# Substitutions in a minibinder against a DUF2249 protein

The binder covers a mostly helical surface of a DUF2249 domain-containing protein from Pleomorphomonas. An alanine and a glycine lie in the middle of this patch, with larger nonpolar side chains and charged residues around them.

Target sequence: MTDTATRDLELDVRGLPCVNRRAIIFGSFDRLADGESLVVINDHEPVGLRGHFEDIVPGRYRWEALPRTDEAFRVRITRAAFDPELAREGAAALAALARHSCDH

Starting design, a minibinder of 83 residues: NKLSKKEIEKEFNKKEEESKKLVSLMLKEGIISKSLASIYSEFIESAAKEFKSMNDEEREQQLILISQFNEFLISHYEEKKSQ

This is the structural model for those sequences.
């Protein structure tokens, strides 16, 4: 992991409806090259968002929670070539999050 | 300078149509997946549904929103074609 990858695009989606958040985040993710990142800034831990990543790109993204404040939950999401370890991590995280979704 | 109520509505409908056509084109050309096309379409449909019940000031902001999204879609299309 290099320092330059952590300063790419920041997406502040606080206050946006879930459909708006999904469009911006997944549209921006689709445009990334492997190794490039985006940082999502949310008003709550983005539980449902990780579920969407597992549905769409299992094993092809890295999820890194960043230091947070009371008003900002930040996650860095890095596009990756398929990695079985990332697939296992995502599946485990999804199982833990089954009761919550941004969509509802 | 400023758009009238009728002009805002007309421009919103135009941007909505342009965005729908662009999503359909990107899907047809294989530039985006079915999952992403659905996500984009859901955004457009939600924005249009909300627009119908909004007051004049909210509609002006919604027009800005759909216009920015239309530009986002164009940028996405152009980037994918260059890859």
């Amino acid at each position: 992991m290099t320092d330059t990858a952590t300063r790419d695009l920041e997406l502040d989606v606080r206050g946006l409806p879930c459909v708006n958040r999904r469009a911006i985040i997944f549209g921006s993710f689709d445009r990334l090259a492997d190794g490039e990142s985006l940082v999502v800034i949310n008003d709550h831990e983005p539980v449902g968002l990780r579920g969407h990543f597992e549905d769409i790109v299992p094993g092809r993204y890295r999820w890194e929670a960043l230091p947070r404040t009371d008003e900002a939950f930040r996650v860095r999401i890095t596009r990756a070539a398929f990695d079985p370890e990332l697939a296992r991590e995502g599946a485990a995280a999804l199982a833990a999050l089954a009761r919550h979704s941004c969509d509802h | 300078n400023k758009l009238s109520k009728k002009e805002i509505e007309k421009e919103f409908n135009k941007k909505e149509e342009e965005s729908k056509k662009l999503v359909s084109l990107m899907l047809k050309e294989g530039i985006i997946s079915k999952s992403l096309a659905s996500i984009y379409s859901e955004f457009i449909e939600s924005a249009a549904k909300e627009f119908k019940s909004m007051n004049d000031e909210e509609r002006e902001q919604q027009l800005i929103l759909i216009s920015q999204f239309n530009e986002f879609l164009i940028s996405h299309y152009e980037e994918k074609k260059s890859q």

All structures and changes in binding described here are computed by a model, and none is measured.

The binder meets the target with its second and third helices. Helix 2 lies along the target's Asn20, Arg22, Ala23, Phe26 and Gly27, while helix 3 shares Ala23 and Gly27 and makes polar contacts with Asp30 and Arg31. Each trial alters the running best, which at first is the starting design.

## Trial 1: Tyr40Phe

Tyr40, in binder helix 2, rests on the target's Ala23 and Gly27, and Tyr40Phe removes its hydroxyl group. When binding is evaluated in the model, the substitution neither helps nor hurts, so the starting design stays.

Phe40 covers the same residues, suggesting that the ring is enough for this contact. Elsewhere, binder Leu36 and Lys80 lose their packing against target Gly27 and Asp30, respectively.

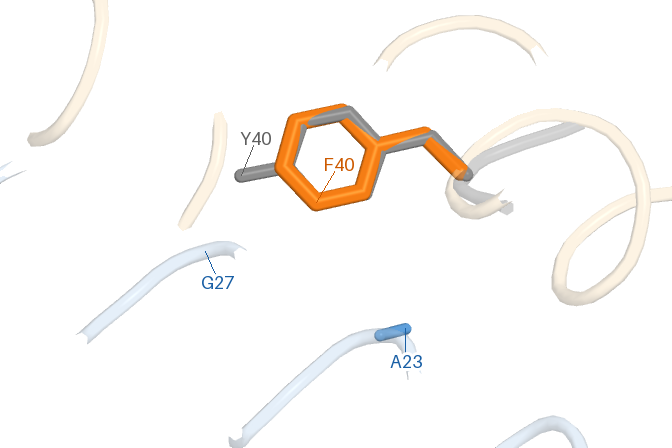
Tyr40Phe beside target Ala23 and Gly27, with the old side chain in gray, the new one in orange and the target's residues in blue. These views use one predicted model apiece and draw its polar contacts as dashes; only those that persist from model to model count as bonds in the text.

## Trial 2: Leu36Ile/His76Lys

Binder Leu36, in helix 2, lies against the target's Phe26, Gly27 and Asp30. His76, in helix 3, touches target Asp30 and Arg31 and forms a hydrogen bond with the aspartate. Against the running best, Leu36Ile/His76Lys is predicted to be far worse.

The model finds no reliable placement for this variant. Isoleucine branches closer to the backbone than leucine, and lysine replaces a compact ring with a flexible chain, so either could spoil the fit.

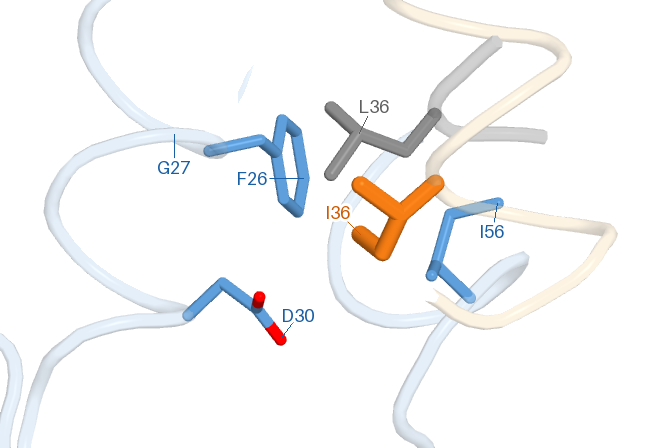
Leu36Ile with target Phe26, Gly27, Asp30 and Ile56.

## Trial 3: Ile39Gln

Ile39, in binder helix 2, sits against the target's Arg22, Ala23 and Phe26. For this target, the Ile39Gln variant is expected to be a far worse binder than the running best.

Its bound position is too uncertain to yield contacts. A likely cause is that a polar amide gives up favorable interactions with water and gains little beside a methyl group and an aromatic ring.

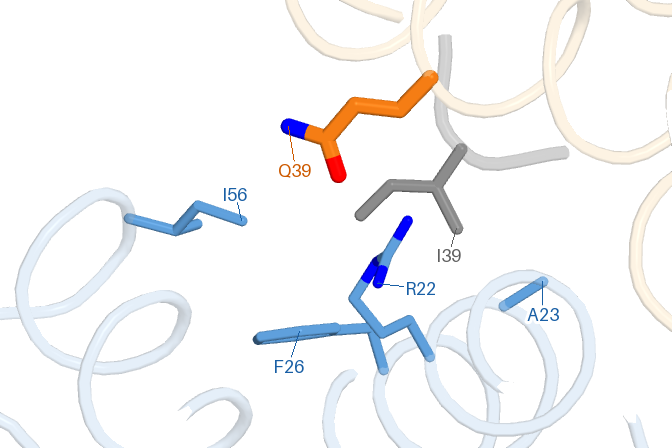
Ile39Gln with target Arg22, Ala23, Phe26 and Ile56.

## Trial 4: Phe43Ile

Binder Phe43, a turn further along helix 2, covers the target's Asn20 and Ala23. Applied to the running best, Phe43Ile strongly disfavors binding in the model.

No dependable complex emerges. Since both side chains are nonpolar, hydrophobicity alone appears insufficient here, and the shape of isoleucine may suit the site poorly.

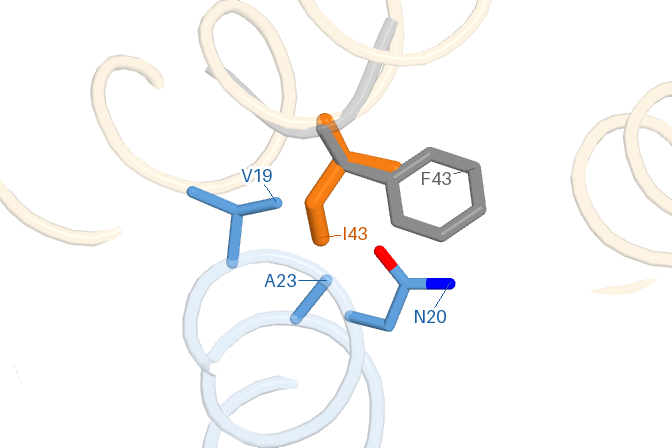
Phe43Ile, with the variant laid onto the earlier design's pose, near target Val19, Asn20 and Ala23.

## Trial 5: Ser35Phe/Tyr40Leu

In binder helix 2, Ser35 touches the target's Ile56, and Tyr40 covers its Ala23 and Gly27. For the Ser35Phe/Tyr40Leu variant, the predicted affinity declines sharply.

The binder cannot be placed with confidence. Phenylalanine may be too large for the space serine occupies, or leucine may be a poor replacement for a flat ring. The paired change cannot separate these possibilities.

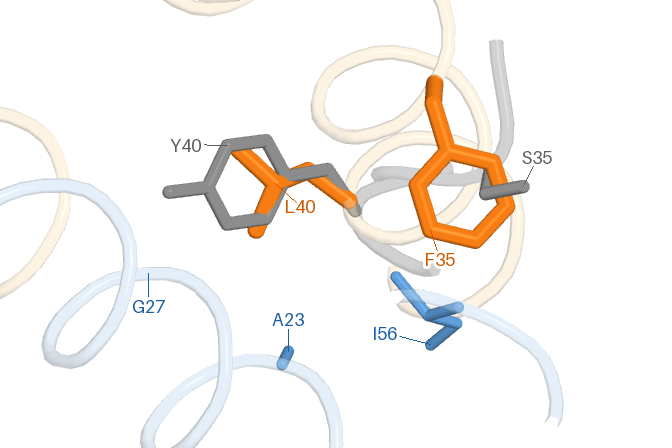
Ser35Phe/Tyr40Leu with target Ala23, Gly27 and Ile56.

## Trial 6: Ile39Met/Lys80Tyr

Binder Ile39 contacts the target's Arg22, Ala23 and Phe26. Lys80, in helix 3, forms a salt bridge with target Asp30 and a hydrogen bond to its backbone, but also lies near the like charge of target Arg79. On this prediction, Ile39Met/Lys80Tyr would make binding much weaker.

The model settles on no trustworthy arrangement. Tyrosine would remove any repulsion from Arg79 at the price of the salt bridge, while methionine is more flexible than isoleucine. Either change could be responsible.

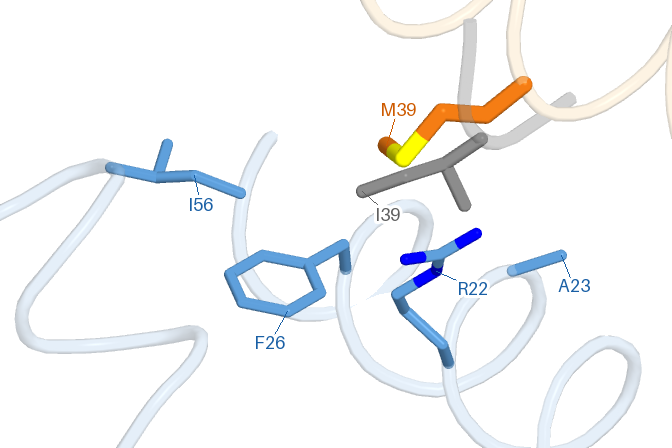
Ile39Met with target Arg22, Ala23, Phe26 and Ile56.

## Trial 7: Leu65Val

Leu65, in binder helix 3, only grazes the target's Asn20. When binding is evaluated in the model, Leu65Val helps, and the variant becomes the running best.

Val65 makes similarly faint contact with Asn20, so the contacts do not explain the gain.

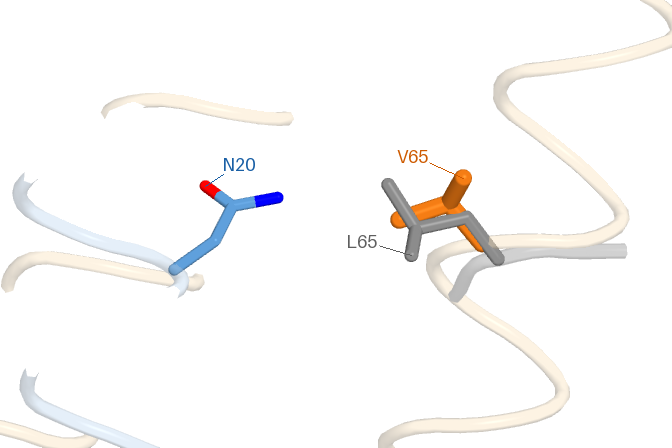
Leu65Val beside target Asn20.

## Trial 8: Ile39Trp/Phe43Arg

Between them, binder Ile39 and Phe43 cover the target's Asn20, Arg22, Ala23 and Phe26. Compared with the running best, which now carries Val65, Ile39Trp/Phe43Arg is computed to be worse and is set aside.

The binder adopts a different pose. Trp39 lies against target Val57, Arg60 and Arg79, and Arg43 forms a salt bridge with target Asp55. The added bulk and charge probably fit the original site poorly, and plausible contacts elsewhere need not make up for leaving it.

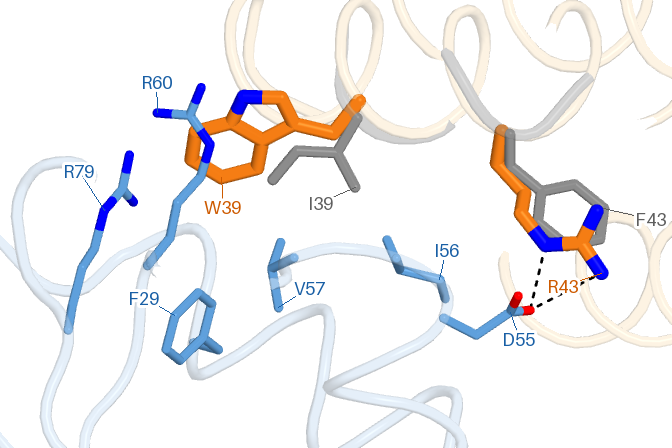
Ile39Trp/Phe43Arg, with the old binder laid onto the new pose, near target Asp55, Val57, Arg60 and Arg79.

## Trial 9: Ile32Leu

Ile32 lies in a binder loop and makes only glancing contact with the target's Asp30. The Ile32Leu variant is predicted to bind this target far less well than the running best.

No convincing pose is found, and so faint an original contact does not explain the loss. The isoleucine might instead support the binder's own fold.

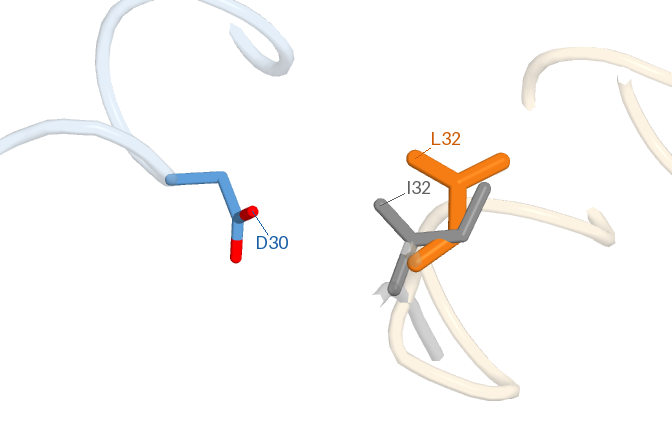
Ile32Leu beside target Asp30.

## Trial 10: Tyr40Trp

Tyr40Trp enlarges the binder ring that lies over the target's Ala23 and Gly27. Applied to the running best, it is roughly neutral for predicted binding and is not kept.

Trp40 retains that packing and adds a hydrogen bond to the backbone of Ala23, while binder Phe72 and His76 gain interactions with target Arg31. The site seems to accept different aromatic rings, although the extra contacts bring no clear advantage.

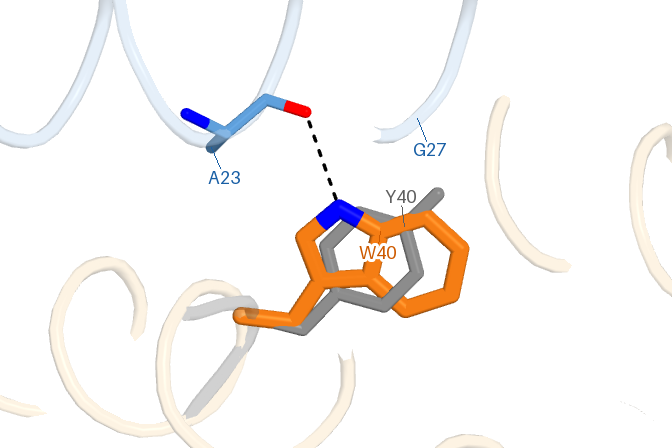
Tyr40Trp with target Ala23 and Gly27.

## Trial 11: Glu42Asp/His76Ile

Binder Glu42, in helix 2, forms a salt bridge with the target's Arg22, and His76 engages its Asp30 and Arg31. For the Glu42Asp/His76Ile variant, the computed affinity falls steeply.

The bound geometry is unresolved. Aspartate keeps the charge with less reach, and isoleucine cannot make histidine's hydrogen bond to Asp30. Both pairs that replace His76 fare badly, which suggests that it matters, though neither isolates it.

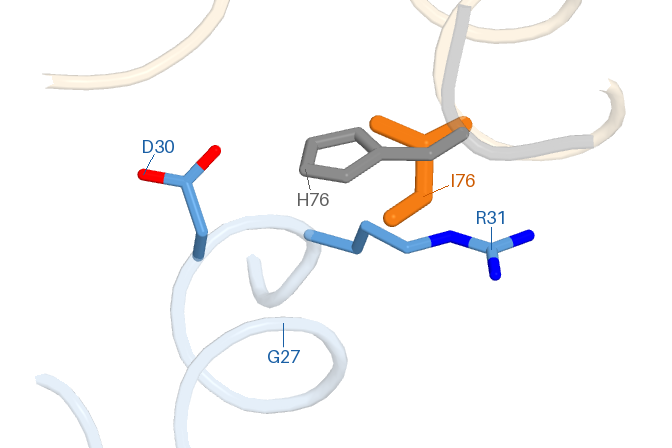
His76Ile, with the variant laid onto the earlier design's pose, near target Gly27, Asp30 and Arg31.

## Trial 12: Phe43Thr/Glu50Gln

Binder Phe43 rests on the target's Asn20 and Ala23, whereas Glu50, also in helix 2, has no consistent target contact. On this prediction, Phe43Thr/Glu50Gln would make binding stronger, and both substitutions join Val65 in the running best.

Thr43 touches Ala23, and Gln50 just reaches target Val19. In helix 3, Val65 now meets target Pro17, and Phe69 gains target Asn20 and Ile24. A small, polar threonine may let that helix settle closer in a way that the larger, nonpolar isoleucine of trial 4 does not. Removing the charge at position 50 could also contribute, so this trial credits only the pair.

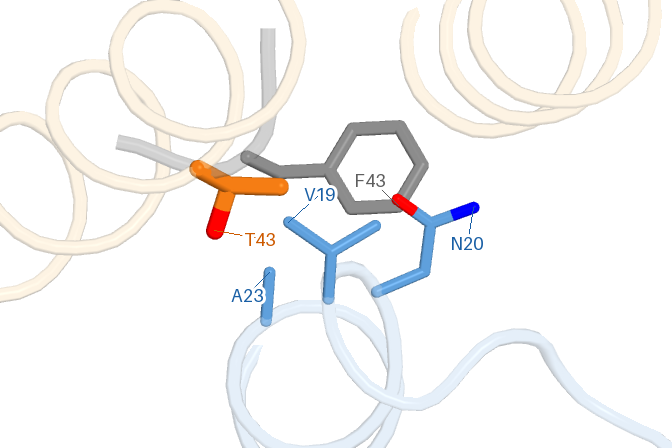
Phe43Thr with target Val19, Asn20 and Ala23.

## Trial 13: Phe72Gln

Phe72, in binder helix 3, lies over the target's Ile24 and Gly27. When binding is evaluated in the model, Phe72Gln hurts it greatly.

Gln72 forms a hydrogen bond to the target backbone at Ala23, and Thr43 gains one at Val19. However, binder Val65 loses target Pro17, and Phe69 loses target Asn20 and Ala23. The ring probably supports packing along helix 3 that these hydrogen bonds cannot replace.

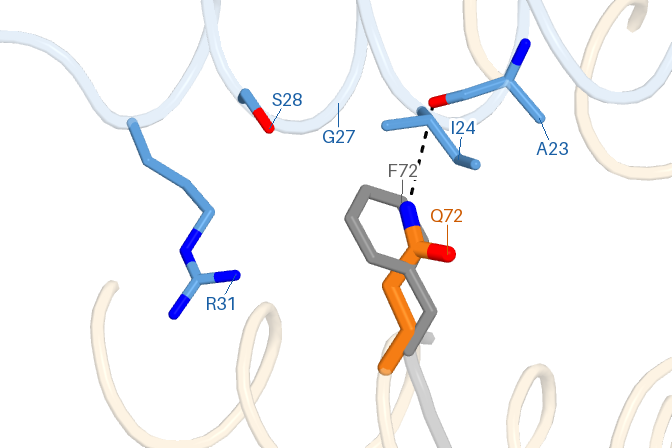
Phe72Gln with target Ala23, Ile24, Gly27, Ser28 and Arg31.

## Trial 14: Tyr40Lys/Phe69Val

Binder Tyr40 covers the target's Ala23 and Gly27, while Phe69 contacts its Asn20, Ala23 and Ile24. Relative to the running best, the prediction for Tyr40Lys/Phe69Val is far worse.

The model cannot dock this variant reliably. The pair strips aromatic rings from around Ala23 and brings a charge to a nonpolar patch. Either effect could account for the loss.

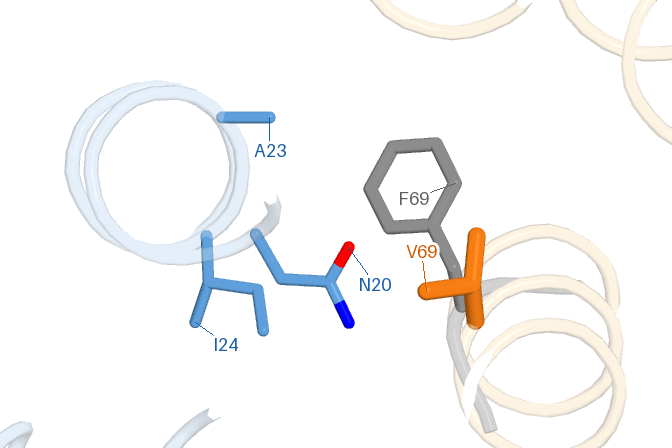
Phe69Val, with the variant laid onto the earlier design's pose, near target Asn20, Ala23 and Ile24.

## Trial 15: Tyr40Phe

Binder Tyr40 still rests on the target's Ala23 and Gly27, but Tyr40Phe now enters a design containing Thr43, Gln50 and Val65. For this target, the variant is predicted to be a better binder than the running best, and it takes that place.

Phe40 keeps the same partners. Binder His76 gains a hydrogen bond to target Arg31, and the terminal Gln83 gains one to that residue's backbone. Meanwhile, binder Glu79 loses its salt bridge with Arg31, and Phe69 and Lys80 lose packing against target Ile24 and Asp30, respectively.

These mixed changes offer no simple explanation. Because the same substitution is neutral in trial 1, its value appears to depend on the surrounding sequence.

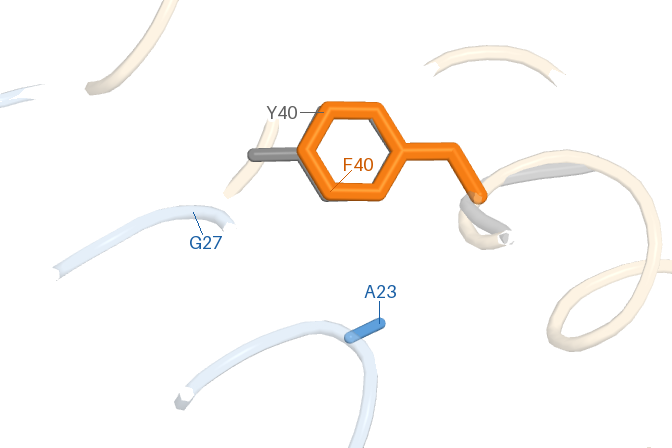
Tyr40Phe with target Ala23 and Gly27.

## Trial 16: Glu42Lys

Glu42Lys reverses the charge of the binder residue that pairs with the target's Arg22. Applied to the running best, it leaves modelled binding about the same, and Glu42 stays.

Lys42 has no lasting contact with the target. The salt bridge apparently contributes little, perhaps because water competes for both charges and lysine can turn away from the arginine.

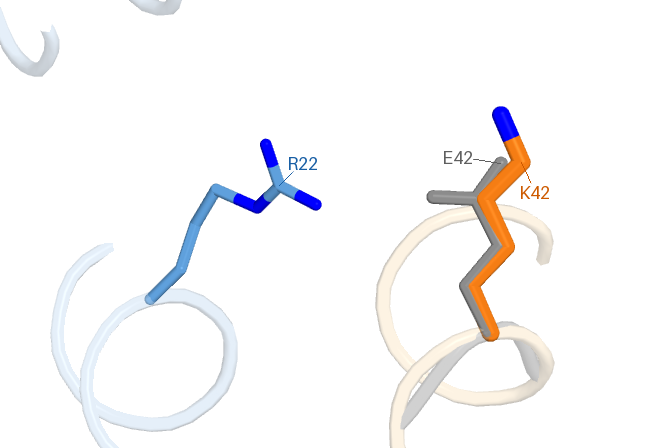
Glu42Lys beside target Arg22.

## Trial 17: Thr43Phe

Binder Thr43 touches the target's Ala23, and Thr43Phe restores the original ring while leaving Gln50 in place. For this variant, the predicted affinity declines sharply, so Thr43 is retained.

Phe43 again covers Asn20 and Ala23, but binder Ile39 loses target Ile56, and Val65 loses both its packing against target Pro17 and a backbone hydrogen bond with Asn20. This single change shows that the model favors threonine in the present background, plausibly because the ring holds neighboring residues away from the target.

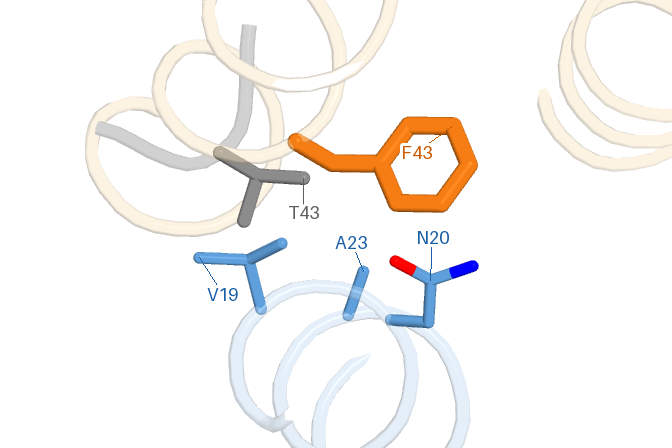
Thr43Phe with target Val19, Asn20 and Ala23.

## The final design: Tyr40Phe/Phe43Thr/Glu50Gln/Leu65Val

The best design overall is the variant from trial 15. It is predicted to bind far better than the starting design, and its interface is modelled with confidence.

Final sequence: NKLSKKEIEKEFNKKEEESKKLVSLMLKEGIISKSLASIFSETIESAAKQFKSMNDEEREQQLIVISQFNEFLISHYEEKKSQ

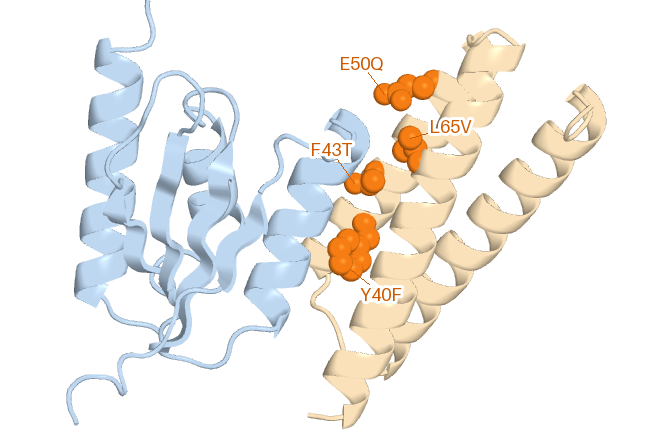
The whole final complex, with the target in pale blue, the binder in pale orange and the side chains that differ from the start as orange spheres.

## What this target wants from a binder

The predictions favor nonpolar cover around the target's Ala23 and Gly27, whose small size leaves room for rings. Binder Ile39 and Phe72 have the clearest support, since glutamine at either position is very costly. Position 40 accepts each aromatic residue tried, with phenylalanine preferred to tyrosine in the later background. Leu36 and Phe69 complete this surface, although they are tested only in pairs.

Near the target's Pro17 and Asn20, the predictions favor smaller binder side chains: valine at 65 and threonine at 43. Gln50 rests against target Val19, but its separate contribution is unknown. At the other end, the favored design meets target Asp30 and Arg31 with polar residues, including Ser75, His76 and Lys80, none of them tested alone. The charge at binder position 42 seems to matter little.

The predictions argue against trading central nonpolar packing for polar groups, against isoleucine at 43 or restoring its ring in the final design, and against treating a conservative change such as Ile32Leu as safe merely because it lies at the edge of the interface.